# Redesigning a minibinder against a bacterial carbohydrate-binding protein

The target was a bacterial carbohydrate-binding protein: MRKTIIAPSAPTHDQPDVQWLNVPDIAHIAITSEAPDYPIENVFALTATSGWRAATSGPQILNLTFDQPQDLKCIWLKFIETEHQRTQEFLLSYSKDQGQIFHELVRQQWNFNPQNATQEIENIQVDLTAVTTLQLVITPDMSNSPLTASLCEWRMA

The starting binder was: QRRFTEEEYREILAILFEIIEDLREILFALRRAGLGNSEEYRIAQRLYKAVFEEYFETSQELQNQ

Structure prediction before any mutation:
């Protein structure tokens, strides 16, 4: 099944809610691996990129720590898989205490199929205050194939 | 020179990840039971952090091989 993110119809200057944070300027990230042509920086770009890919099979951890606590209303995730049938899972969690305690926001699986299910877009509406850390755990295939995890876009506001 | 084969790294990482998930469940259960200030919680939290760090370090070793 295809998904389309329907952006809100914007009046010009009265809708700052879709204004994405410049994550590289306000945070740092720790990751378990990255393939050389698919560095993690790609997911924060506001232009089209090849995204991030893991260099190793199996579950991956992406741990984003803000320089200062952030209030968040929206988290956007985009995944693309055009070549393989697989079921990828993500678990998105947040912490208010520098990763000492995590709270689960969303755990979701998506069945990719090269013929008709090549994108997953998640526009997650939240109402979080004083977030210090966002964590993604991505399982590349629930069937334990040797495929590697991928993520195209990770945005927040 | 690599300390382990690629297969051995994957086995180690699978074990470490399973421990991480178990510790997350333990920490959640202890908080739900009102035991967030318990010695058991502090021990589990310390273990969680240590295993999490080992998972990251071991993943980096495999990537750099």
């Amino acid at each position: 099944m295809r998904k389309t993110i329907i952006a809100p119809s914007a009046p010009t200057h009265d809708q700052p809610d879709v204004q994405w944070l410049n994550v590289p300027d306000i945070a740092h990230i720790a990751i378990t691996s990255e393939a050389p042509d698919y560095p993690i920086e790609n997911v924060f770009a506001l232009t089209a990129t090849s995204g991030w890919r893991a260099a190793t099979s199996g579950p991956q951890i992406l741990n984003l720590t803000f320089d200062q606590p952030q209030d968040l209303k929206c988290i956007w995730l985009k995944f693309i898989e055009t070549e393989h049938q697989r079921t990828q899972e993500f678990l998105l969690s947040y912490s208010k205490d520098q990763g000492q305690i995590f709270h689960e926001l969303v755990r979701q699986q998506w069945n990719f199929n090269p013929q008709n299910a090549t994108q997953e877009i998640e526009n997650i509406q939240v109402d979080l205050t004083a977030v210090t850390t966002l964590q993604l755990v991505i399982t590349p295939d629930m069937s334990n194939s040797p495929l590697t995890a991928s993520l195209c876009e990770w945005r927040m506001a | 020179q690599r300390r382990f084969t690629e297969e051995e790294y994957r086995e180690i990482l699978a074990i470490l990840f399973e421990i991480i998930e178990d510790l997350r469940e333990i920490l959640f259960a202890l908080r739900r039971a009102g035991l967030g200030n318990s010695e058991e919680y502090r021990i589990a939290q310390r273990l969680y952090k240590a295993v999490f760090e080992e998972y990251f370090e071991t993943s980096q070793e495999l990537q750099n091989q």

Every structure and binding outcome here is a prediction, with no experimental measurement behind it.

## 1. F17->W/R24->A/Y55->V

The first mutant changed F17 and R24 in binder helix 1 and Y55 in helix 2. Their contacts were unknown, since the starting design could not be placed reliably. Under these replacements, the predicted interface became weaker. The mutant also lacked a dependable pose, so contacts offered no explanation, and the starting design remained the incumbent.

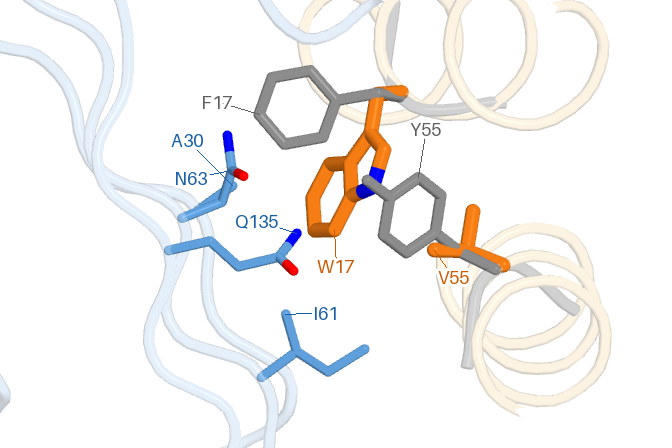
F17->W/Y55->V near target A30, I61, N63 and Q135, with the old binder laid onto the new pose (old side chains gray, new orange, target residues blue). Only one of the repeated predictions is pictured each time, with dashes for its possible hydrogen bonds; some don't hold up in repeat predictions, and the text doesn't count them.

## 2. F28->Q/G36->E/Q45->A

Binder F28 (helix 1), G36 (loop) and Q45 (helix 2) likewise had no assignable contacts. When these replacements went in, predicted affinity rose, and the mutant became the incumbent. A pose emerged in which Q28 grazed target E104, A45 grazed target Q100, and E36 had no stable partner. Such light contacts did not explain the gain.

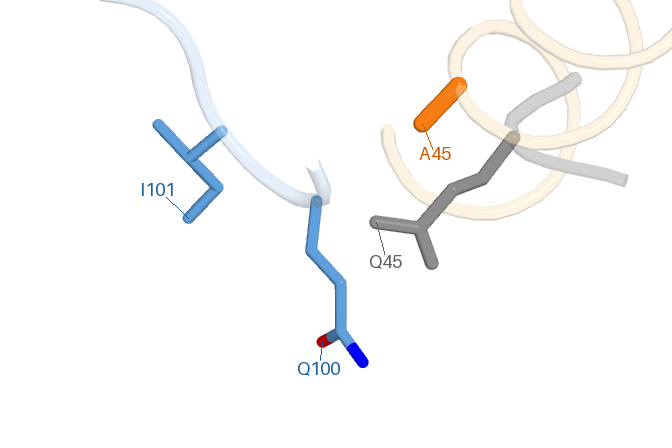
Q45->A beside target Q100 and I101.

## 3. F17->L/Q63->L

Binder F17 rested on target P59 and V137, while Q63, in helix 2, lay against target S33 and A55 and hydrogen-bonded to the E34 backbone. Incorporating both leucines sharply reduced predicted affinity, leaving no reliable pose. Leucine offers neither an aromatic face nor a side-chain hydrogen bond, and either loss may have mattered.

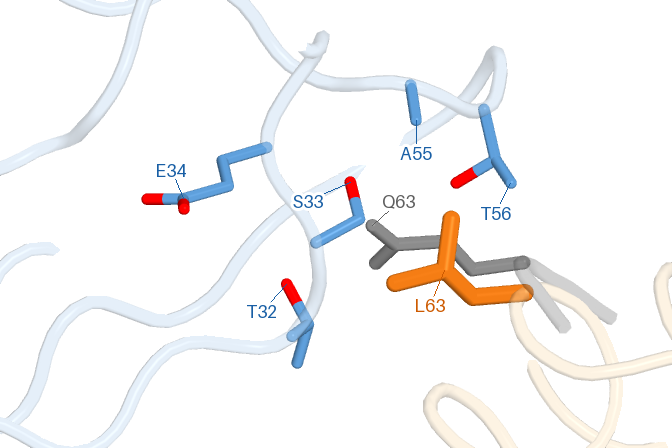
Q63->L beside target S33, E34 and A55.

## 4. Q28->E/F56->I

Binder Q28 only brushed target E104, whereas F56, in helix 2, covered target A30, I31, T32 and I61. Under this pair, the modelled interface became much stronger, and both replacements were carried forward.

E28 made no lasting contact, and I56 touched target T32 and I61. Nearby, binder F52 left target I61 and Q135 for F102, Y55 gained target P59, and S59 took over a hydrogen bond to the target T32 backbone from binder Q60. The smaller isoleucine may have let helix 2 settle better, although it was not tested alone.

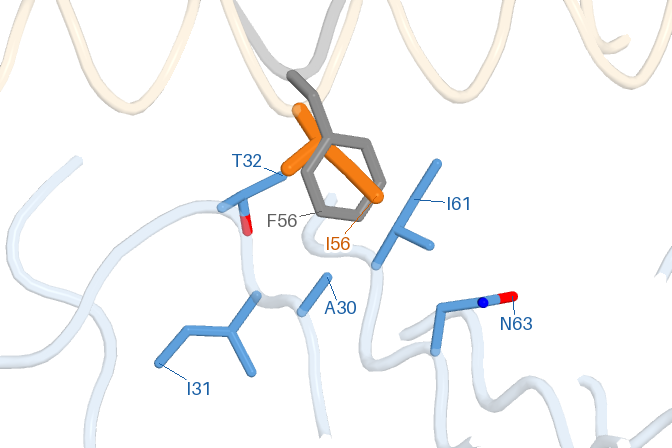
F56->I among target A30, I31, T32 and I61.

## 5. F52->Y/Q60->I

Binder F52 lay against target N63 and F102, and binder Q60 hydrogen-bonded to the target I31 backbone. When these replacements were made, predicted affinity fell steeply. The pose shifted, with Y52 retaining only target N63 and I60 skimming target T32. Losing the aromatic contact, the hydrogen bond or both probably contributed.

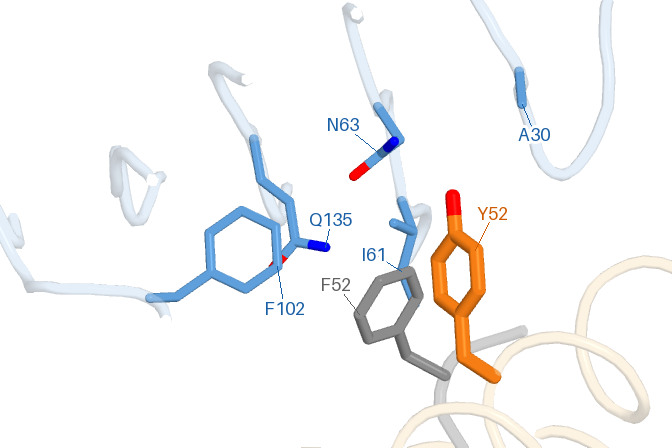
F52->Y near target N63 and F102.

## 6. R24->K/F52->Y/I56->T/Q63->R

Binder R24 leaned on target L91, close to the similarly charged R107. Along helix 2, F52 met target N63 and F102, I56 met target T32 and I61, and Q63 held target S33, E34 and A55. Incorporating all four replacements greatly reduced computed affinity, and the binder could no longer be placed. Disturbing several helix 2 contacts together was a plausible cause.

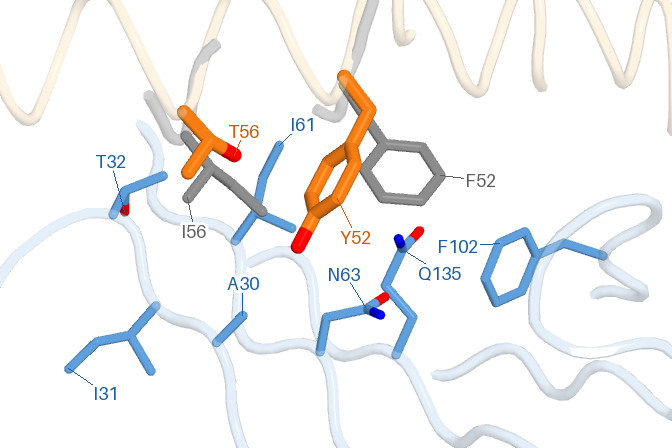
F52->Y/I56->T facing target T32, I61, N63 and F102.

## 7. Y48->K/F52->L/Y55->W

Binder Y48 and F52 shared target F102, and Y48 hydrogen-bonded to target Q135. Binder Y55 covered target T32, P59 and I61, bonding to the P59 backbone. Under these replacements, the predicted interface became far weaker, with no trustworthy pose. The mutant had lost both tyrosine hydroxyls and reshaped an aromatic row that probably fitted the target's surface.

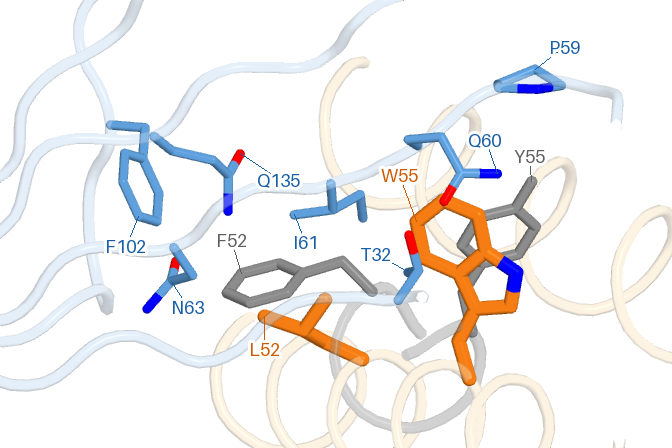
Y55->W/F52->L facing target T32, P59, I61, N63 and F102.

## 8. A45->K/L62->V

In helix 2, A45 lightly touched target Q100 and I101, and L62 rested on target T56. When this pair entered the binder, expected affinity dropped sharply, and no clear pose remained. Lysine may have crowded the target loop, or the shorter valine may have fallen short of T56.

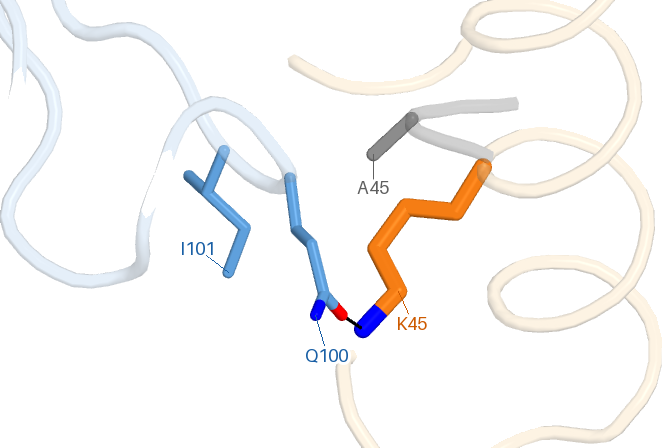
A45->K beside target Q100 and I101.

## 9. R24->I/A45->L

Binder R24 contacted target L91, and A45 bordered target Q100 and I101. Incorporating these hydrophobic replacements cut predicted affinity severely and left the placement uncertain. Removing the positive charge near target R107 was evidently not sufficient, perhaps because one or both branched side chains fitted poorly.

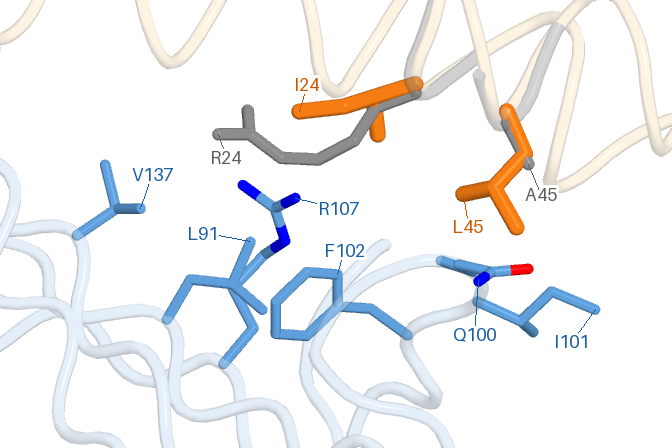
R24->I/A45->L laid onto the incumbent's pose, near target L91, Q100, I101 and R107.

## 10. F17->D/Y48->I

Binder F17 covered target P59 and V137, while Y48 engaged target F102 and Q135. Under these replacements, the computed interface became much weaker, without a credible pose. Aspartate probably suited the nonpolar patch badly, since burying a charge is costly, and isoleucine could not supply tyrosine's hydrogen bond.

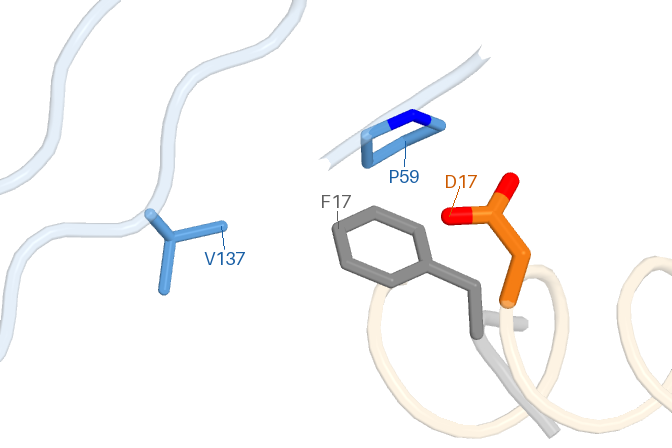
F17->D beside target P59 and V137.

## 11. Q1->N/D22->E/Y41->M

Neither the binder's terminal Q1 nor D22 in helix 1 had a steady partner, but Y41 in helix 2 lay on target I101. When these replacements went in, predicted affinity fell. None of the new residues held a target contact, making the lost tyrosine packing the likeliest cause.

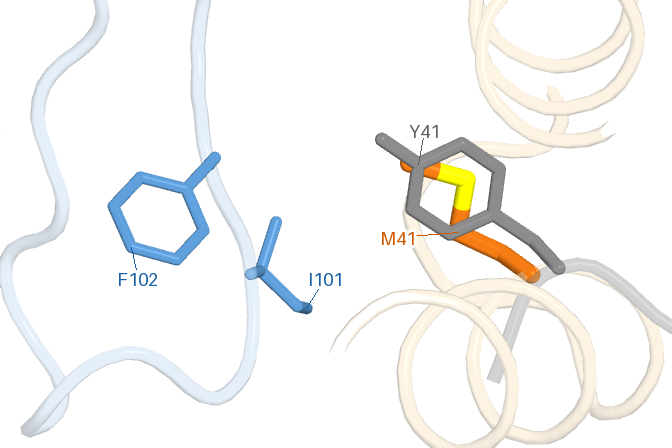
Y41->M beside target I101 and F102.

## 12. F52->L/I56->F

This mutant shrank binder F52, which touched target N63 and F102, and restored phenylalanine at I56, which touched target T32 and I61. Incorporating the pair reduced modelled affinity.

L52 moved to target I61, and F56 spread across target A30, I31, T32, I61 and N63. Binder R24 gained a hydrogen bond to target Q135, and R31 reached target H103. However, Y55 lost its packing against target P59, and S59 its bond to the target T32 backbone. Both had arrived with mutant 4, suggesting that a bulky residue 56 made contacts at its neighbours' expense.

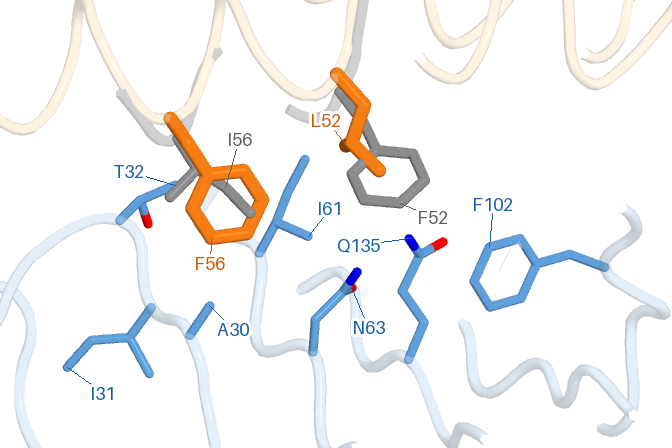
I56->F/F52->L facing target A30, T32, I61, N63 and F102.

## 13. F17->Y/Y55->E/I56->V

Binder F17 and Y55 shared target P59, while Y55 and I56 shared target T32 and I61. Under these replacements, the predicted interface weakened greatly, and the pose became unreliable. Adding a hydroxyl and a charge while trimming isoleucine probably disrupted this largely hydrophobic cluster.

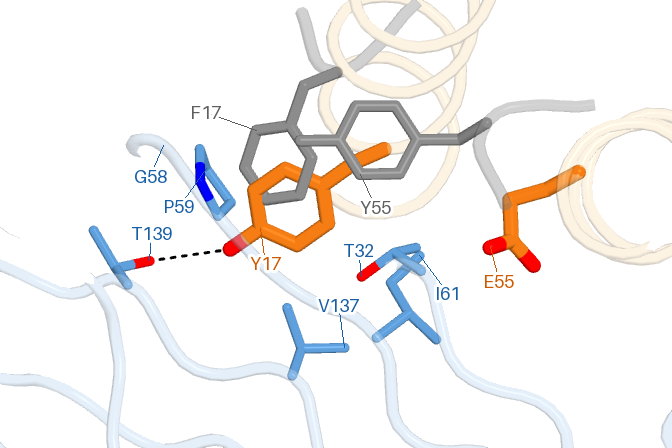
F17->Y/Y55->E around target T32, P59, I61 and V137.

## 14. A45->E/F52->I

Binder A45 skimmed target Q100 and I101, and F52 met target N63 and F102. When both were replaced, predicted affinity fell a long way. E45 pressed against target I101, which binder Y41 no longer packed against, and I52 turned to target I61. Glutamate may have displaced the tyrosine, though the change at 52 could also have contributed.

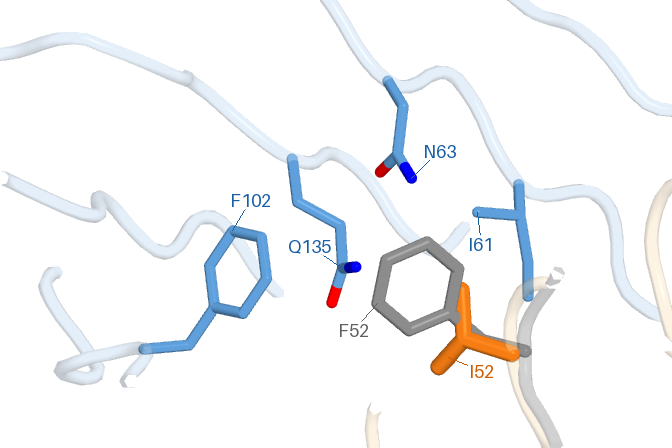
F52->I among target I61, N63, F102 and Q135.

## 15. Y41->H/F52->E/I56->V/Q60->F

Binder Y41 touched target I101, F52 target N63 and F102, I56 target T32 and I61, and Q60 the target I31 backbone. Incorporating these replacements reduced expected affinity heavily.

H41 kept target I101, and E52 hydrogen-bonded to target N63 and Q135. But V56 lost target I61, F60 merely brushed target I31 and T32, and binder positions 59 and 60 lost hydrogen bonds to the target backbone. The new polar contacts apparently could not compensate.

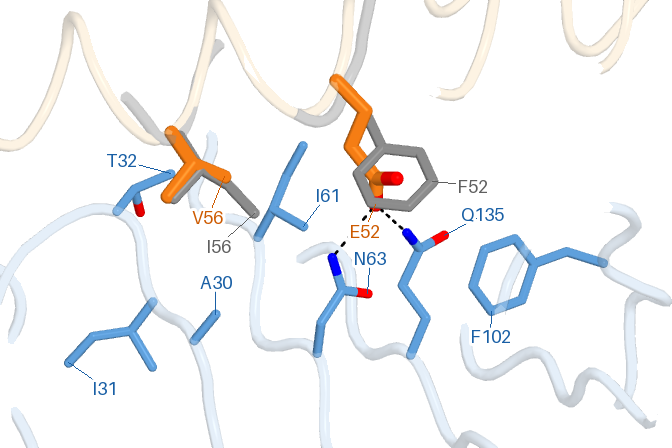
F52->E/I56->V facing target T32, I61, N63 and Q135.

## 16. R24->F/R31->M/A50->E/F52->T

In helix 1, R24 lay on target L91 near R107, and R31 grazed target F102. In helix 2, A50 had no stable partner, and F52 met target N63 and F102. Under these replacements, the predicted interface became stronger, and the mutant replaced the incumbent.

F24 spread over target L91, S93 and E104, while M31 brushed target I101, F102 and H103. T52 rested on target I61, and E50 stayed free. Binder E36 gained packing against target I101 and Y41 a hydrogen bond to the target F102 backbone, although E28 approached the similarly charged target E104. Exchanging a repelled arginine for a broad ring plausibly helped, but no replacement was isolated.

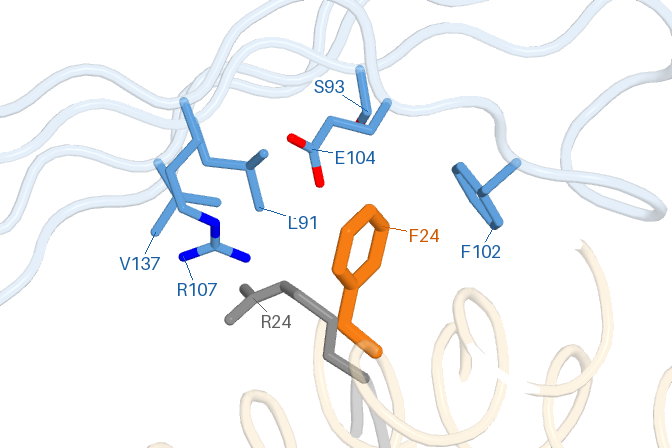
R24->F among target L91, S93, E104 and R107.

## What this target wants from a binder

Mutant 16 was the best overall and was predicted to bind far better than the start. It carried R24->F/F28->E/R31->M/G36->E/Q45->A/A50->E/F52->T/F56->I.

Its sequence was: QRRFTEEEYREILAILFEIIEDLFEILEALMRAGLENSEEYRIAARLYKEVTEEYIETSQELQNQ

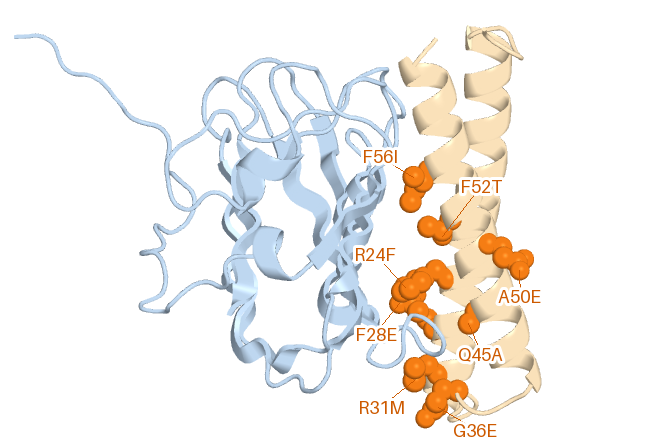
The final complex, with the target pale blue, the binder pale orange and side chains differing from the start as orange spheres.

The predictions favored binder aromatics at the main packing sites: F17 on target P59 and V137, F24 on target L91, and Y41, Y48 and Y55, which combined packing with hydrogen bonds to target F102, Q135 and P59, respectively. They also favored a medium-sized hydrophobic I56, a small A45, and polar S59, Q60 and Q63 bonding to the target backbone at T32, I31 and E34. Binder R10, E36, K49 and L62 added contacts with target S57, I101, Q98 and T56, respectively. Binder position 52 accepted phenylalanine or, alongside other changes, threonine.

The predictions disfavored mutants that put charges at binder positions 17, 48, 52 or 55, enlarged A45, replaced the interface tyrosines, or sacrificed hydrogen bonds to the target backbone. Because every mutant combined several replacements, each positional preference remains an inference.